An acid-rich protein surface poses a chemical problem: its carboxylates are well hydrated, and a binder that covers them must replace the hydrogen bonds they lose. Here such a surface belonged to a carrier domain-containing protein from Streptomycetaceae, and the binder was a nanobody. All structures and effects on binding came from computation, not experiment.

Target sequence: MTTPTSTARILRGALAQAAGADPDTLPEDGHLEHDLGIDSLALHELVVGLEQQLTVTVPDEEVGRLATVADLRDLLARLGHPTGTDPE

Starting nanobody, numbered sequentially: QVQLQESGGGLVQAGGSLRLSCTYSGQSISYYHMGWFRQAPGKERETVATIGKESGYTQYADAVKGRFTISRDNAKDTVYLEMNSLKPEDTAVYYCASFHRGGGGLVILNWGQGTQVTVSS

The predicted pose of the binder on its target:
């Protein structure tokens, strides 16, 4: 069972891994490709990792709609894993 | 109420050392990147050093690199700036701040009140 705080940390770690960057250097929000440097392949790998860690399934059509970090947060919340209201 | 409180400022001779402390009341610093900033008379506030919340990644202004060290103690909700080999050019009011990173730079969430550091020649 994950909490909003632990889900936020899981997402931050997955974003850092997909970006190939230290998590402390990433923007809190922004465009996945333009701002974080996460291309289409890295995004699919990021989603697979989240599916495993959170025990969720993300439909392929949902992956194709993901453009921003906020889109990922919204998706996870819809799948029962909100990240909470506290700033990161 | 969330407040940052600095301490440790003062008057010191060039070549000397000071240690600044900043305590975050009412909330854990573990949620935030933290930093020290400074403002000399007639100048804009500038970043001195930052420390990250996840890995503790640090960054320093070129002017202080090798002389200043930022650290954090999350158990005490305190961030430190150890200042060595001080120069008259380091004279400023030093501010602690909590922040997040935005797409275009640092997004300051809270400022401390500041502590004066004066380095005499």
């Amino acid at each position: 069972m994950t909490t909003p705080t632990s889900t936020a940390r899981i997402l931050r770690g997955a974003l850092a891994q997909a970006a190939g960057a230290d998590p402390d250097t990433l923007p809190e929000d922004g465009h996945l490709e333009h701002d974080l440097g996460i291309d289409s392949l890295a995004l699919h790998e990021l989603v697979v990792g989240l599916e495993q860690q959170l025990t969720v399934t993300v439909p392929d059509e949902e992956v194709g709609r993901l453009a921003t970090v906020a889109d990922l947060r919204d998706l996870l919340a819809r799948l029962g894993h909100p990240t909470g209201t506290d700033p990161e | 109420q969330v407040q940052l409180q600095e301490s440790g400022g003062g008057l010191v001779q060039a070549g000397g050392s000071l240690r600044l402390s900043c305590t975050y009341s009412g909330q854990s610093i573990s949620y935030y990147h933290m930093g020290w900033f400074r403002q000399a008379p007639g100048k804009e506030r500038e970043t001195v050093a930052t420390i990250g919340k996840e890995s503790g990644y640090t960054q320093y202004a070129d002017a202080v690199k090798g002389r200043f060290t930022i650290s954090r103690d999350n158990a005490k909700d305190t961030v430190y700036l150890e200042m060595n080999s001080l120069k008259p050019e380091d004279t400023a009011v030093y501010y602690c701040a909590s922040f997040h990173r935005g797409g275009g730079g640092l997004v300051i969430l809270n400022w401390g009140q500041g502590t004066q550091v004066t380095v005499s020649s």

Initially, nanobody CDR2 residues 53 to 57 all directed backbone hydrogen bonds at target D24, while H33 in CDR1 rested against it. Nanobody K53 formed a salt bridge with target E28, and H100 and R101 in CDR3 contacted the same residue.

## Candidate 1

Y to T at position 57 with R to L at position 101 likely disfavored complex formation. Nanobody Y57 had covered target D22, D24 and T25, and R101 had hydrogen-bonded to the target D24 backbone. The candidate could not be placed reliably, leaving the cause unresolved.

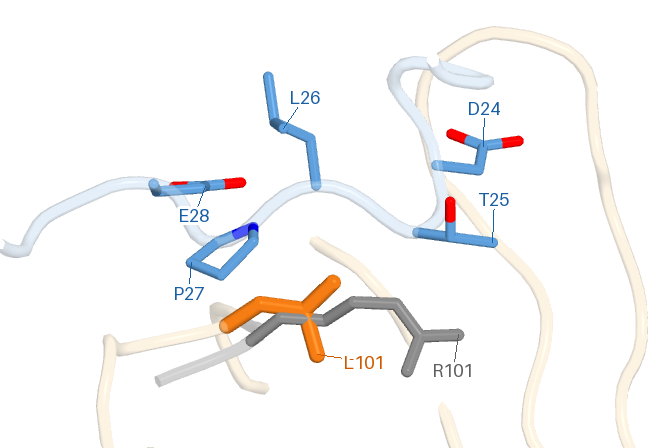
R to L at position 101 beside target D24 to E28, with the old side chain gray, the new one orange and target residues blue. Each close-up shows one of several predicted models, with close polar atoms joined by dashes; a bond that most other predictions lack is treated as absent in the text.

## Candidate 2

With G to Q at position 52, predicted recognition deteriorated. This CDR2 glycine had only grazed target D24, and the mutant had no dependable binding geometry. A side chain here may have crowded the loop around that aspartate.

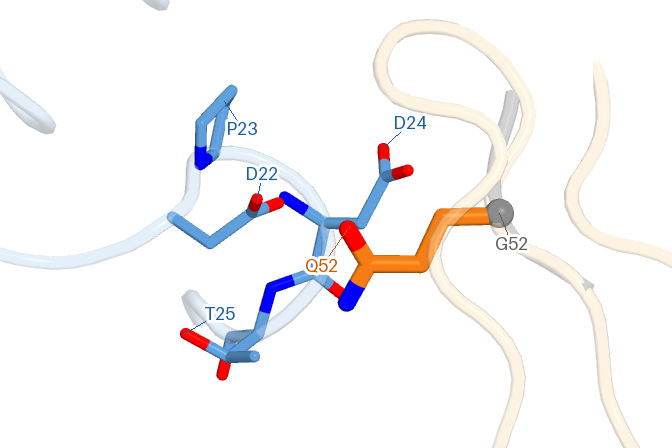
G to Q at position 52, overlaid on the incumbent's pose near target D22 to T25.

## Candidate 3

Y to W at positions 32 and 57 was predicted to bind worse. Nanobody Y32 in CDR1 had scarcely reached target P87, whereas Y57 lay against the target directly. No convincing complex emerged, and either larger ring might have fitted poorly.

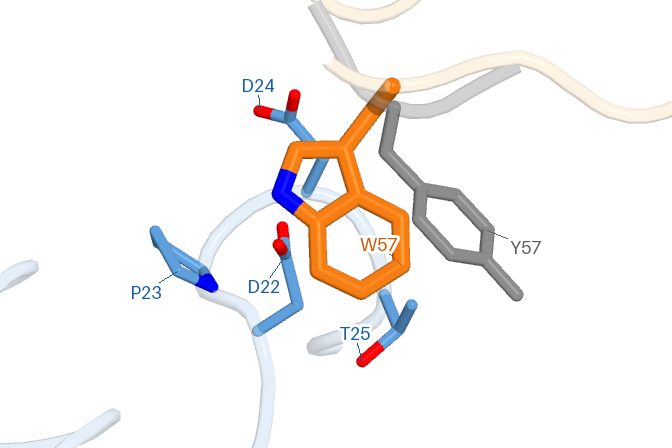
Y to W at position 57, overlaid on the incumbent's pose near target D22 to T25.

## Candidate 4

Y to N at position 31 with K to R at position 53 behaved as a compromised binder in the model. Nanobody Y31 in CDR1 had no steady contact, and arginine preserved the charge facing target E28. The former contacts did not explain why placement became uncertain.

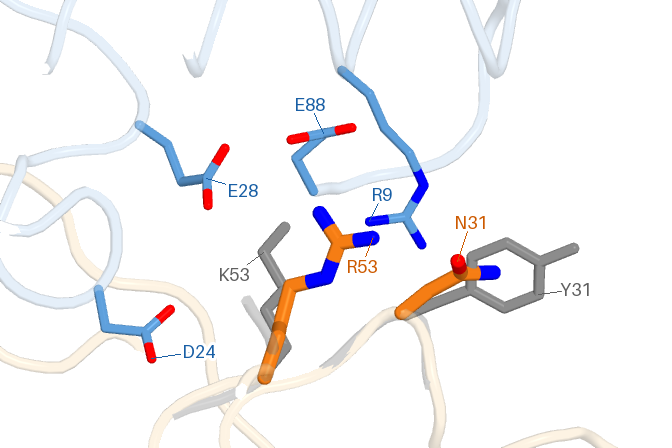
Both mutations overlaid on the incumbent's pose, with target R9, D24, E28 and E88.

## Candidate 5

H to Q at position 33 with R to F at position 101 likely hindered complex formation. Both original side chains had engaged target D24, and phenylalanine could not reproduce arginine's hydrogen bond. No trustworthy pose was available to separate the effects.

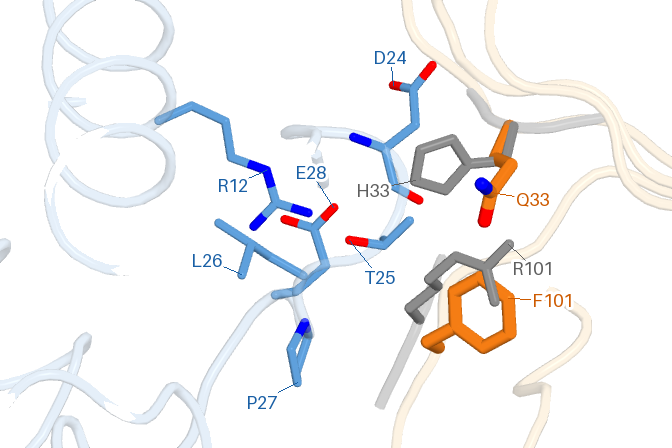
Both mutations overlaid on the incumbent's pose, with target R12 and D24 to E28.

## Candidate 6

With E to W at position 54 and G to P at position 103, predicted recognition improved greatly. Nanobody E54 had placed a negative charge against target P23 and D24. Tryptophan kept the P23 contact and the backbone bond to D24, reached the target helix at A8, R9 and R12, and added hydrogen bonds to R9 and E28. In CDR3, G103 had brushed target P27, whereas proline rested on target D35.

Elsewhere, nanobody Y31 gained contact with target P87, while H100 lost target E28 and R101 lost target L26. Charge removal, broader packing and a stiffer CDR3 could all have contributed. This candidate became the incumbent.

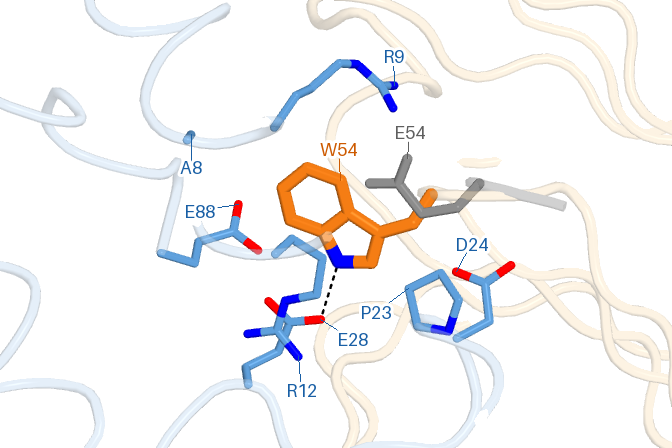
E to W at position 54 among target A8, R9, R12, P23, D24 and E28.

## Candidate 7

G to T at position 52 with W to A at position 54 was predicted to bind far worse. Alanine removed the ring spanning the target helix and P23, and threonine added a branched side chain near target D24. Either could explain the absence of a reliable complex.

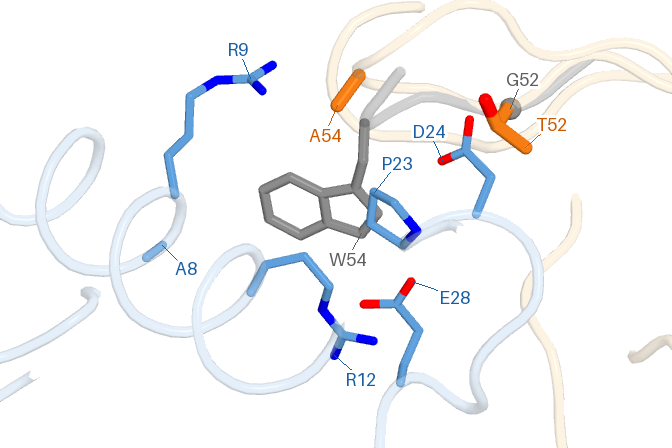
Both mutations overlaid on the incumbent's pose, with target A8, R9, R12, P23, D24 and E28.

## Candidate 8

G to N at position 52 with Y to F at position 57 behaved as a severely compromised binder in the model. Placement was uncertain. Phenylalanine retained the ring that had covered target D22, D24 and T25, so suspicion fell on the lost glycine, although the hydroxyl might also have mattered.

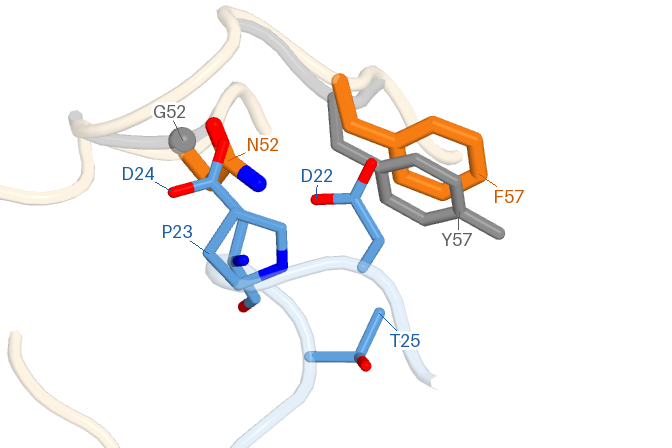
Both mutations overlaid on the incumbent's pose near target D22 to T25.

## Candidate 9

Y to K at position 57 likely left complex formation essentially unaffected. Like tyrosine, lysine lay against target D22, D24 and T25 and kept the backbone bond to D24. A long aliphatic chain apparently sufficed, but its charge made no salt bridge. Tyrosine was retained.

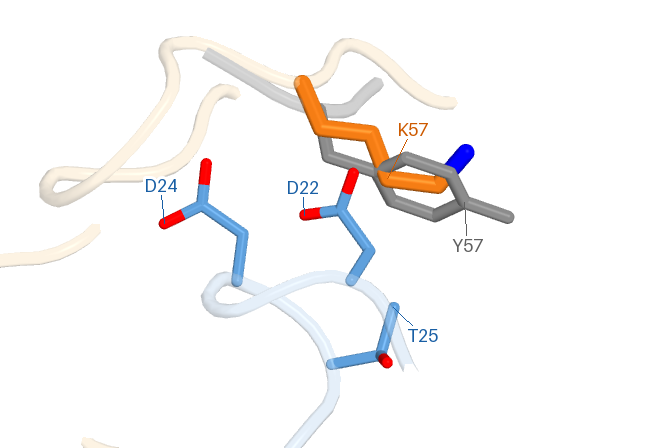
Y to K at position 57 against target D22, D24 and T25.

## Candidate 10

With Y to D at position 32 and S to A at position 55, predicted recognition deteriorated. Alanine kept the backbone bond to target D24 but lost serine's side-chain bonds to target D22 and D24. Aspartate gave up tyrosine's marginal contact with target P87 and E88. The missing serine hydroxyl was a plausible cause, as was added negative charge.

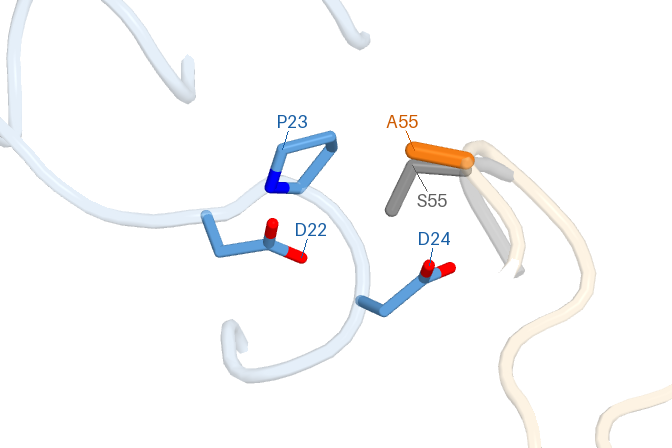
S to A at position 55 beside target D22, P23 and D24.

## Candidate 11

G to R at position 52 with W to D at position 54 was predicted to bind far worse, and no dependable pose resulted. Aspartate surrendered tryptophan's packing and returned an acid to the vicinity of target D24. Arginine's charge suited the surface, but its bulk may not have fitted.

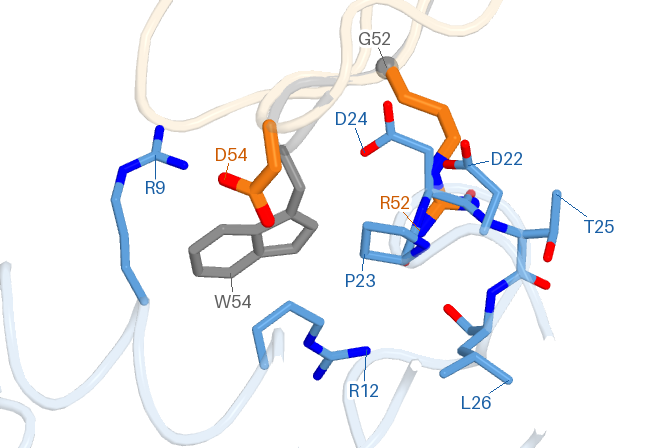
Both mutations overlaid on the incumbent's pose, with target R9, R12 and D22 to L26.

## Candidate 12

K to R at position 53 with R to L at position 101 behaved as an improved binder in the model. Lysine had paired with target E28, whereas arginine's broader charged group reached both E28 and D86. Leucine lost the bond to the target D24 backbone but packed against target L26 as well as T25, keeping the backbone pairing with E28.

Both mutations had appeared in poorer candidates, so their value apparently depended on the accompanying mutations or the changed background. The pair was carried forward.

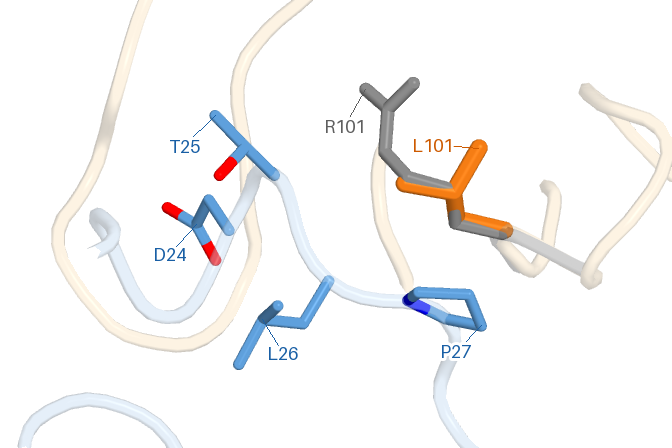
R to L at position 101 against target D24 to P27.

## Candidate 13

G to R at position 102 likely favored complex formation. This CDR3 glycine had hardly touched target P27, whereas arginine formed a salt bridge with target D29, which nanobody P103 now also contacted. Pairing an additional acid probably explained the gain, and the candidate became the incumbent.

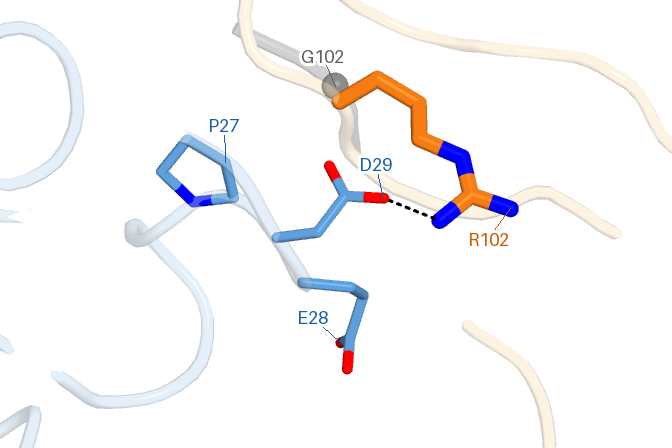
G to R at position 102 beside target P27, E28 and D29.

## Candidate 14

With G to F at position 56 and R to K at position 102, predicted recognition deteriorated sharply. Nanobody G56 had bonded to target D24 through its backbone, and lysine preserved the charge facing target D29. A distorted CDR2 turn seemed the likelier cause, but no reliable structure could confirm this.

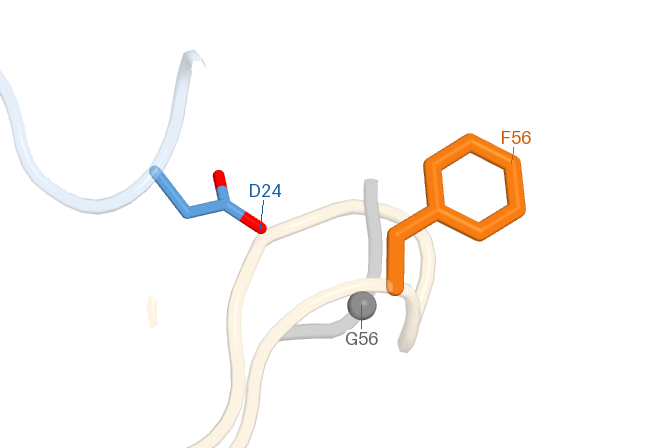
G to F at position 56, overlaid on the incumbent's pose beside target D24.

## Candidate 15

N to S at position 110 was predicted to bind about as well as the incumbent. Neither side chain at this CDR3 position made steady target contact, consistent with a peripheral role. Asparagine was retained.

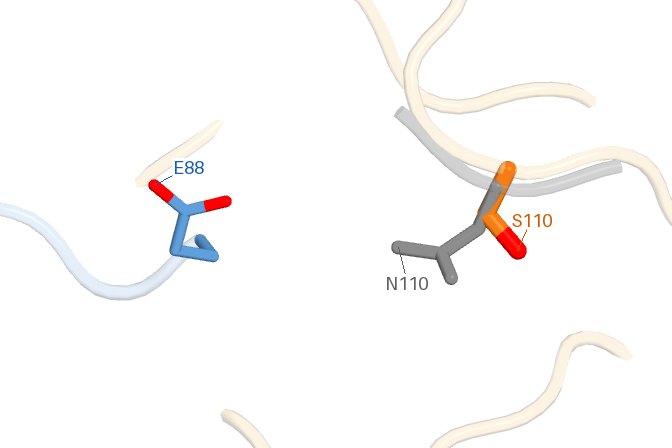
N to S at position 110, shown with target E88.

## Candidate 16

G to L at position 52 with S to F at position 55 behaved as a severely compromised binder in the model, with uncertain placement. Serine had hydrogen-bonded to target D22 and D24 and touched P23. Two bulky nonpolar groups probably suited this polar region poorly, and the incumbent stood.

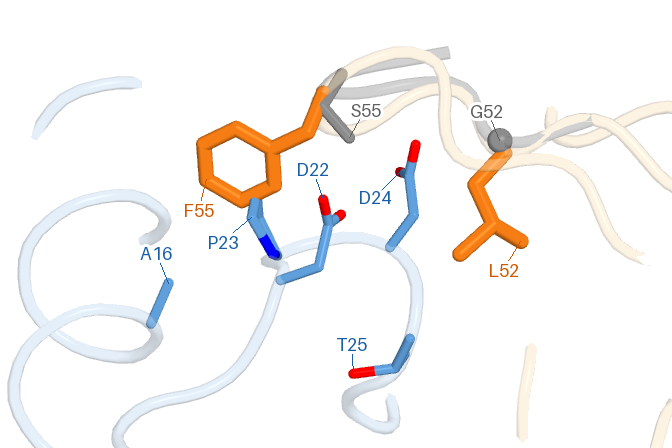
Both mutations overlaid on the incumbent's pose, with target A16 and D22 to T25.

## Requirements of the site

Candidate 13 was the best overall, with a confidently modelled interface and far better predicted binding than the start. It carried R53, W54, L101, R102 and P103.

Final sequence: QVQLQESGGGLVQAGGSLRLSCTYSGQSISYYHMGWFRQAPGKERETVATIGRWSGYTQYADAVKGRFTISRDNAKDTVYLEMNSLKPEDTAVYYCASFHLRPGGLVILNWGQGTQVTVSS

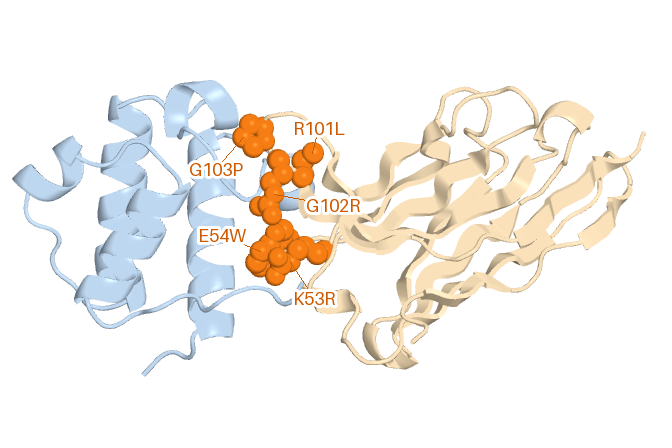
The final complex, with the target pale blue, the nanobody pale orange and mutated side chains as orange spheres.

The predictions favored a CDR2 backbone surrounding target D24, supported by a small hydroxyl side chain at position 55 and tyrosine or lysine at 57. They favored arginine at 53 for target E28 and D86, and at 102 for target D29. Nonpolar packing came from tryptophan at 54 against the target helix and P23, leucine at 101 along target T25 to P27, and proline at 103 near target P27, D29 and D35. Of the adopted mutations, only that at 102 was tested alone.

The predictions argued chiefly against replacing nanobody G52, since every candidate that did so fared worse. Evidence from paired mutations also weighed against bulk at 55 or 56, removal of the hydroxyl at 55, and small or acidic residues at 54.